Mutations in a minibinder against a Catenibacterium DUF4143 protein

A tryptophan on one of the target's helices stands out in the site studied here, offering a broad aromatic face to an 87-residue minibinder. The target is a DUF4143 domain-containing protein from Catenibacterium, and the sequence shown may be a single domain of it. All structures and binding effects described here are computed, not measured.

Target sequence: MPEAVQHFVSHHSYDEVRNIQKRILLDYEHDFTCPKISKVWNSIPIQISNNTYEGKRGKGFDVAVMWLADCGLIYIVNRVRQVKAPLKIHEDFNTFQLYLLDIGLLGCIAKLDEHTLSKQYICQQLMATEHVSIYCTDDTDFLIEKEDGIIPISAQKTL

Starting binder: SEQKELFREFFIVFMQAAQNGEPSDKPDELFDRLVQLYANEPDVRKKIKKARKRFEKLMKKASPEEKGKIFSAQALEMMDIMIDHDN

The predicted pose of the binder on its target:
Amino acid sequence: MPEAVQHFVSHHSYDEVRNIQKRILLDYEHDFTCPKISKVWNSIPIQISNNTYEGKRGKGFDVAVMWLADCGLIYIVNRVRQVKAPLKIHEDFNTFQLYLLDIGLLGCIAKLDEHTLSKQYICQQLMATEHVSIYCTDDTDFLIEKEDGIIPISAQKTL
Amino acid sequence: SEQKELFREFFIVFMQAAQNGEPSDKPDELFDRLVQLYANEPDVRKKIKKARKRFEKLMKKASPEEKGKIFSAQALEMMDIMIDHDN
């Protein structure tokens, strides 16, 4: 009796778990049928970790980036071609980096190394305390423009 | 806008719940506020109610390890509803 009952329960429990797993996977695969928000959101930890840029990709991706930024859920850090005031006129319009609103949101997406977490933490602190645009270059994680000049800020690499 | 502010709050609460475990009464409050916000737009209200029922069904059957993914998936789905409505 226990083996027969366990088999029946395990079969139904297995089917229920498989259906839940299918729904979770369909929700992630539904990201491709509405590739806007999930595609952008899931790319950010990888982009920060690899220190790569995003660029304009087309209406769907670009709309999602603007939606997330307008909702205050992500930050856009535009790349500049020259570290020269005013930084805005030196923007590379087709290259930028994305950061999340809060470092706590990274823990839901992926496990990240200390350097990546530091970049995210610095970005969110700068965005919370600085009321000006934040920029980046290939060599510098963040640039802010103040009255007295341009201040470079970068995360320290772990030893 | 009031709509984006509520969706932002929804998103943050559900993503934090995905990481830190569920705050037991906050999700119900947020769903109720969303439904009320769209009282005059039946198509959006229907999508929100459908997403809520799906979320509740998944949460009933989920193991503790699965709950985090269900919370984050719900946050993303709700933002998709918002974007689809505006476009």
């Amino acid at each position: 009796m226990p083996e027969a009952v366990q088999h029946f329960v395990s079969h139904h429990s297995y089917d229920e778990v498989r259906n839940i797993q299918k729904r979770i996977l369909l929700d992630y695969e539904h990201d491709f049928t509405c590739p806007k928000i999930s595609k952008v959101w899931n790319s950010i930890p990888i982009q920060i970790s690899n220190n790569t840029y995003e660029g304009k990709r087309g209406k769907g991706f670009d709309v999602a980036v603007m939606w997330l930024a307008d909702c205050g859920l992500i930050y856009i850090v535009n790349r500049v071609r020259q570290v020269k005031a005013p930084l805005k006129i030196h923007e590379d319009f087709n290259t930028f980096q994305l950061y999340l609103l809060d470092i706590g949101l990274l823990g839901c997406i992926a496990k990240l190394d200390e350097h990546t977490l530091s970049k995210q933490y610095i970005c969110q602190q700068l965005m919370a305390t600085e009321h000006v645009s934040i920029y980046c270059t290939d060599d510098t994680d963040f640039l802010i423009e103040k009255e007295d000049g341009i201040i470079p800020i970068s995360a320290q690499k772990t030893l | 806008s009031e709509q984006k502010e509520l969706f932002r709050e929804f998103f943050i609460v559900f993503m934090q719940a995905a990481q830190n475990g569920e705050p037991s009464d906050k999700p119900d409050e947020l769903f109720d506020r969303l439904v009320q916000l769209y009282a005059n737009e039946p198509d959006v209200r229907k999508k929100i109610k459908k997403a809520r029922k799906r979320f509740e069904k998944l949460m009933k059957k989920a193991s503790p390890e699965e709950k985090g993914k269900i919370f984050s998936a719900q946050a993303l789905e709700m933002m998709d509803i918002m974007i689809d409505h505006d476009n």

In the starting model, Lys4 from binder helix 1 and Met79, Met82, Ile83 and Asp86 from helix 4 surround the target's Trp67, while binder Phe11, Met15 and Leu76 rest against target Trp41. Each variant is built on the current lead, initially this design, and replaces it only if predicted to bind better.

According to the structural model, mutating Asp86 to Trp decreases binding. The aspartate, near the end of binder helix 4, lies against target Trp67, whereas the variant has no reliable bound pose. A second indole may be too bulky here, though no contacts are available to confirm this.

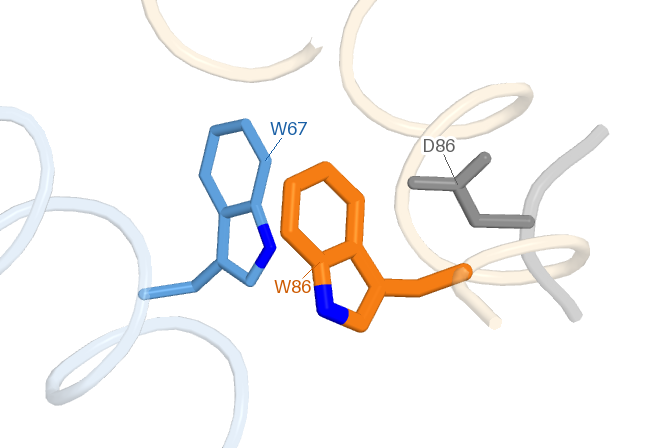
Asp86 to Trp beside target Trp67, with the old side chain in gray, the new one in orange and target residues in blue. Throughout, dashed lines are the polar contacts of just the one model drawn; the text follows the consensus of the predictions, so the two can differ.

Should Arg54 be changed to Trp, the target is expected to be held about as tightly. This arginine on binder helix 3 has no lasting contact in the starting design. The tryptophan reaches target Asp27, and a shifted pose brings binder Glu77 against target Tyr28, without enough benefit to replace the lead.

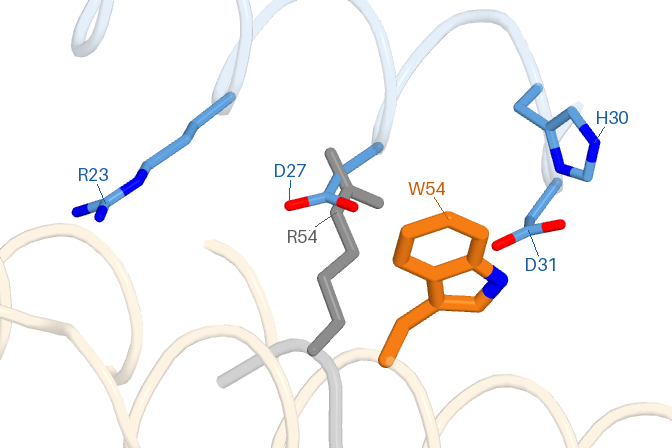
Arg54 to Trp, with target Arg23, Asp27, His30 and Asp31.

The mutation Met82 to Leu, on helix 4, is predicted to help binding. Both side chains touch target Trp67, but the binder repositions: its Phe7 meets target Trp67 and Leu73, its Gln19 hydrogen-bonds to the backbone of target Gly104, and its Asp86 no longer packs against Trp67. The shorter, branched leucine may let helix 1 settle more closely. This variant becomes the current lead.

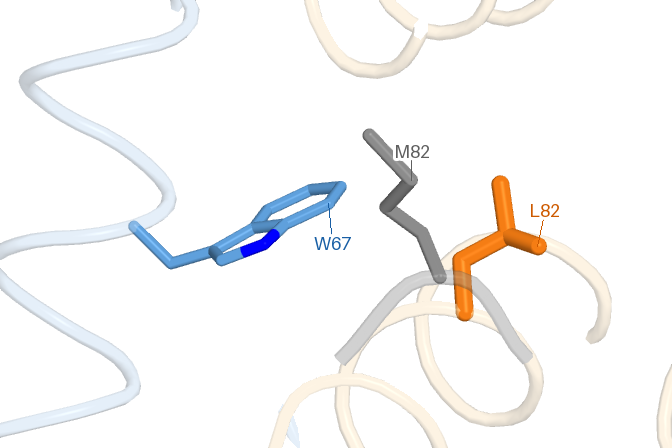
Met82 to Leu beside target Trp67.

With Leu82 mutated to Phe, the binder appears in the model to underperform the current lead. The ring still touches target Trp67, and the shifted binder gains contacts through Ile12, Met15 and Asp86. However, binder Lys4 and Phe7 both leave Trp67, and Phe7 also leaves target Leu73, suggesting that extra bulk displaces the start of helix 1.

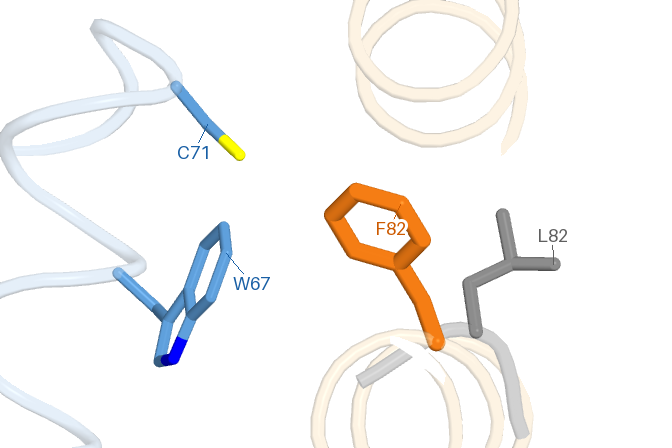
Leu82 to Phe, with target Trp67 and Cys71.

The predicted effect of Gly21 to Gln together with Ser72 to Gln is to weaken binding greatly. Neither original residue contacts the target steadily. Gln21, in a binder loop, remains uninvolved, and Gln72 on helix 4 only grazes target Trp41 and Asn42. The pose moves, separating binder Leu82 and Asp86 from target Trp67. Lost loop flexibility or crowding at position 72 could be responsible.

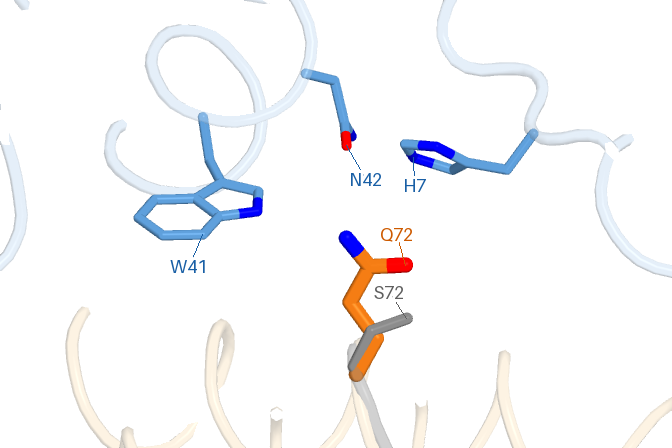
Ser72 to Gln near target His7, Trp41 and Asn42, with the old binder overlaid on the new pose.

According to the model, Met79 to Gln sharply decreases binding. The methionine extends from binder helix 4 onto target Ile37 and Leu68, and no dependable pose is found after its replacement. Glutamine is similar in length, so the likely problem is a polar amide left without hydrogen-bond partners on a hydrophobic patch.

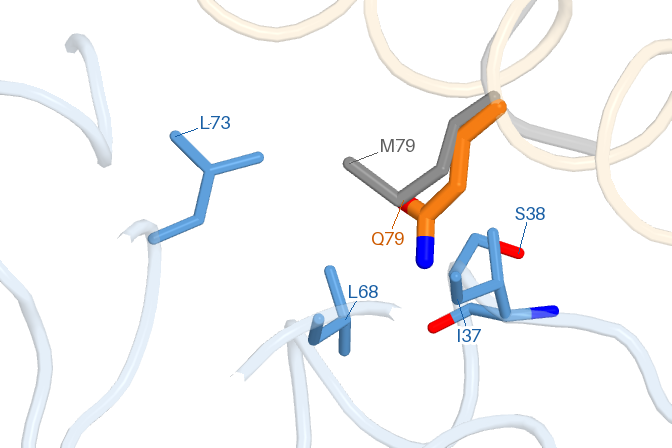
Met79 to Gln overlaid on the earlier pose, with target Ile37, Ser38, Leu68 and Leu73.

If Asp80 is changed to Ser, the target is predicted to be held about equally well. The aspartate, on binder helix 4, touches target Ile37 and hydrogen-bonds to the backbone of Ile37 and Ser38, while serine merely brushes Ile37. Those bonds may do little more than repay the cost of stripping water from a carboxylate. The lead keeps Asp80.

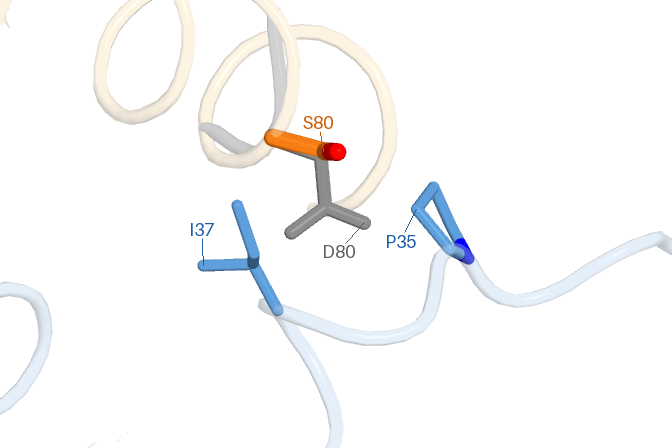
Asp80 to Ser near target Pro35 and Ile37, with the old binder overlaid on the new pose.

The pairing of Met79 to Asp with Leu82 to Arg is predicted to hurt binding severely. Charges replace the binder side chains that cover target Ile37, Leu68 and Trp67, and the model cannot place the variant with confidence. The two effects are inseparable, but the result agrees with the intolerance of glutamine at position 79.

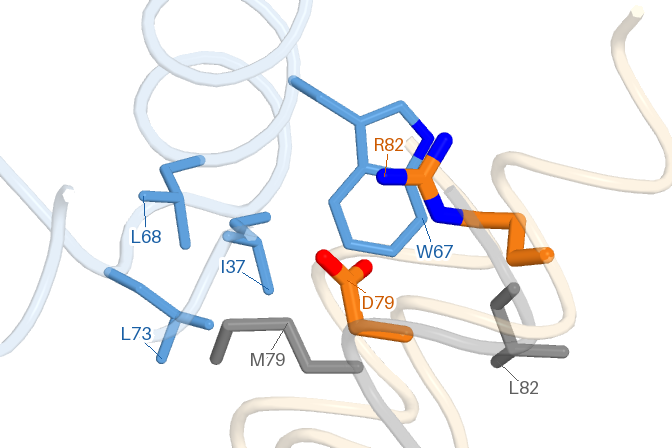
Met79 to Asp and Leu82 to Arg overlaid on the earlier pose, with target Ile37, Trp67, Leu68 and Leu73.

With Lys61 to Ser and Glu77 to Ala in place, the modelled binder appears to outbind the current lead. Position 61 on helix 3 stays out of contact. On helix 4, Ala77 nestles against target Ile24 and Leu25, where the glutamate had no stable partner. In the new pose, binder Lys47 and Lys50 reach target Tyr28, and Lys47 also meets Phe32. A small nonpolar residue plausibly allows this approach, although neither mutation is tested alone. Both pass into the new lead.

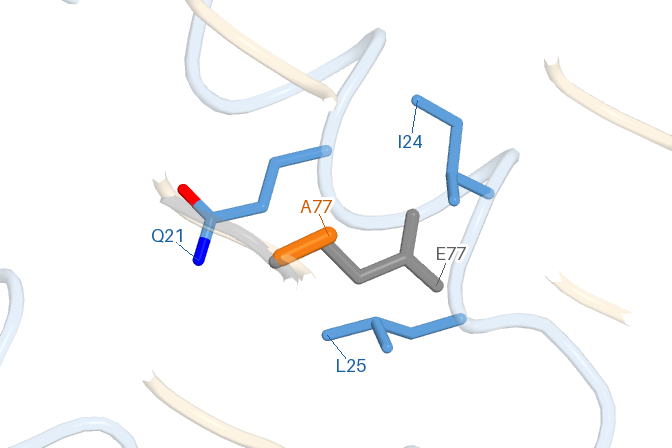
Glu77 to Ala near target Gln21, Ile24 and Leu25, with the old binder overlaid on the new pose.

What Lys50 to Met and Ala73 to Tyr do to predicted binding is weaken it. On binder helix 3, Met50 keeps neither the lysine's salt bridge to target Asp27 nor its contact with Tyr28. On helix 4, Tyr73 lies against target Glu29 instead of the alanine's partners, Ile20 and Gln21. Binder Lys47 also loses target Tyr28 and Phe32 as the pose shifts. Either the lost charge or the added bulk could be the cause.

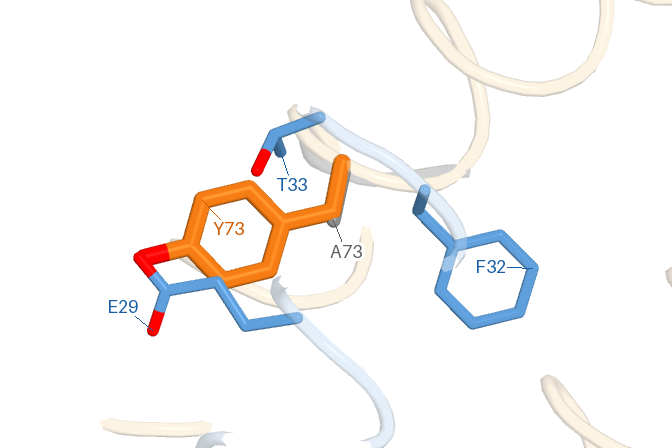
Ala73 to Tyr near target Glu29, Phe32 and Thr33, with the old binder overlaid on the new pose.

The structural model indicates that Ala51 to Tyr decreases binding. The alanine on binder helix 3 hardly reaches target Ile24, whereas tyrosine packs and hydrogen-bonds with target Asp27, Tyr28 and Asp31. The binder moves, however, and its Phe7, Arg8 and Lys47 lose target Leu73, Gly72 and Tyr28, respectively. The local gain seems to be outweighed by losses elsewhere.

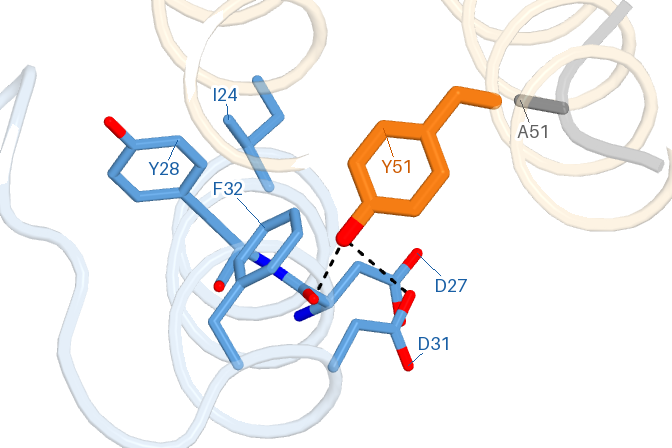
Ala51 to Tyr, with target Ile24, Asp27, Tyr28, Asp31 and Phe32.

Should Lys69 be changed to Arg, the target is expected to be held more weakly. The lysine on binder helix 4 lies along target Glu16 and Val17 and forms a salt bridge with Glu16. Arginine touches target Leu25 instead, and binder Lys47 and Lys50 lose target Tyr28. The charge is conserved, so the larger guanidinium group probably fits less well.

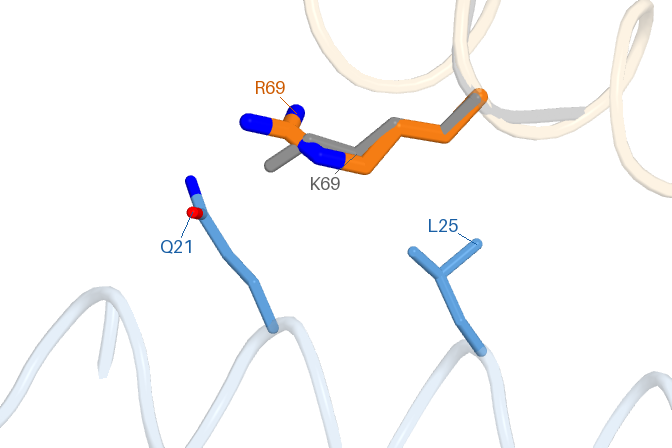
Lys69 to Arg near target Gln21 and Leu25, with the old binder overlaid on the new pose.

Combining Lys49 to Arg with Ala77 to Glu is predicted to hurt binding. Binder position 49 has no steady contact in either form. The restored glutamate gives up target Ile24 and Leu25, and in the altered pose binder Lys47 leaves target Tyr28 and Phe32. This supports a role for Ala77, though the second mutation leaves some doubt.

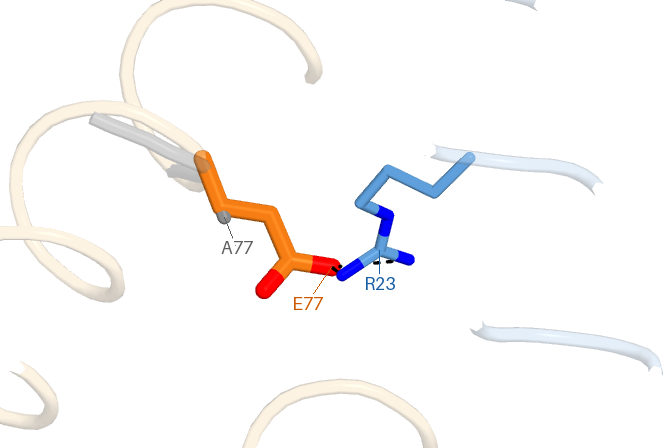
Ala77 to Glu near target Arg23, with the old binder overlaid on the new pose.

With Arg54 mutated to Tyr, the modelled binder falls far short of the current lead. In this lead, the arginine forms a salt bridge with target Asp27 and a hydrogen bond to the Ile24 backbone. Tyrosine touches target Ile24 and Phe32 and hydrogen-bonds to Asp27, but cannot pair charges, and the shifted binder's Lys47 and Lys50 lose target Tyr28. Tryptophan may have been tolerated earlier because Arg54 was not yet engaged.

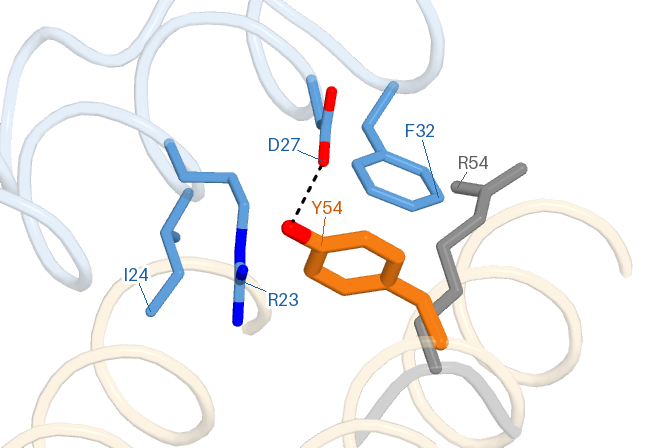
Arg54 to Tyr near target Arg23, Ile24, Asp27 and Phe32, with the old binder overlaid on the new pose.

The computed effect of Ala73 to Val with Leu82 to Met is weaker binding. Met82 still touches target Trp67, but Val73 exchanges target Ile20 and Gln21 for Tyr28 and Glu29, and binder Lys47 again loses its aromatic partners. Both larger residues tried at position 73 accompany a shifted pose, suggesting limited room, although undoing the helpful Leu82 could itself explain this decline.

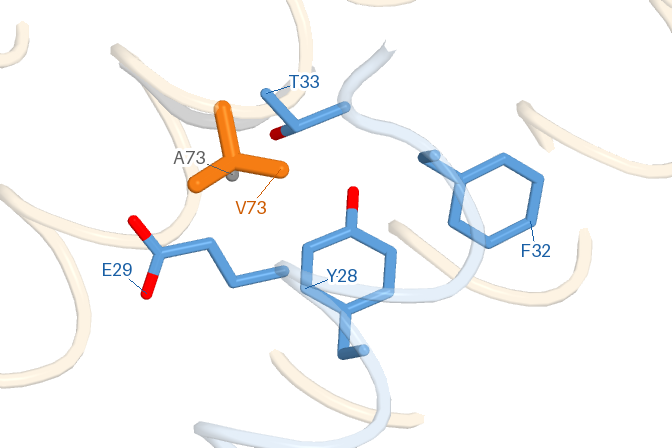
Ala73 to Val near target Tyr28, Glu29, Phe32 and Thr33, with the old binder overlaid on the new pose.

According to the structural model, Gln16 to Tyr increases binding. The glutamine on binder helix 1 has no persistent contact, while tyrosine rests on target Gly104 and Leu105 and hydrogen-bonds to Asp102. Binder Ala18 and Gln19 also gain target Gly107, and Lys69 gains target Cys108. A ring tipped with a hydroxyl seems to suit this mixed surface without disturbing the pose. The variant becomes the lead.

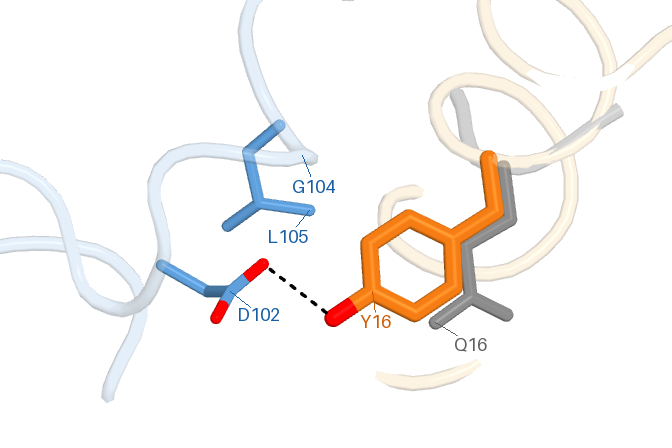
Gln16 to Tyr, with target Asp102, Gly104 and Leu105.

The best design overall thus carries Gln16 to Tyr, Lys61 to Ser, Glu77 to Ala and Met82 to Leu. It has a confidently modelled interface and is predicted to bind far better than the starting design.

Final binder: SEQKELFREFFIVFMYAAQNGEPSDKPDELFDRLVQLYANEPDVRKKIKKARKRFEKLMKSASPEEKGKIFSAQALAMMDILIDHDN

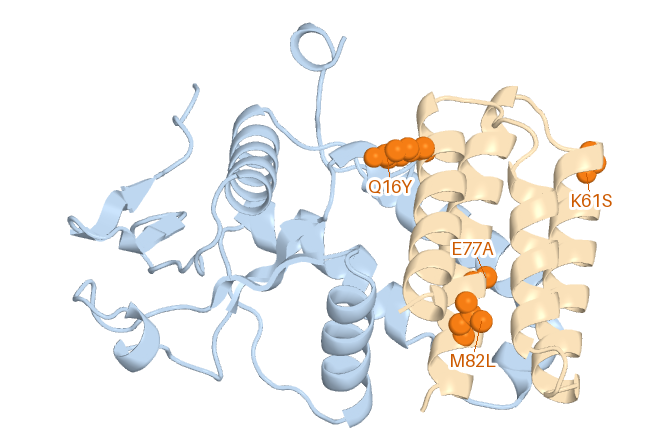
The final complex, with the target in pale blue, the binder in pale orange and side chains that differ from the start as orange spheres.

For this target, the predictions favor nonpolar coverage of Trp67 and Ile37 by binder Phe7, Met79, Leu82 and Ile83, with binder Phe11 and Leu76 on target Trp41. They favor Tyr16 beside target Asp102 and Leu105 and, less certainly, alanine at binder positions 73 and 77, facing the target helix that runs through Ile20 and Leu25. Binder Arg54 and probably Lys50 suit the area around target Asp27, and Lys69 suits target Glu16, while binder position 80 tolerates serine. The predictions disfavor polar residues at binder position 79 and aromatic substitutions at 51, 82 and 86, or at 54 once its arginine is engaged. New contacts appear useful mainly when they preserve the seating of the rest of the binder.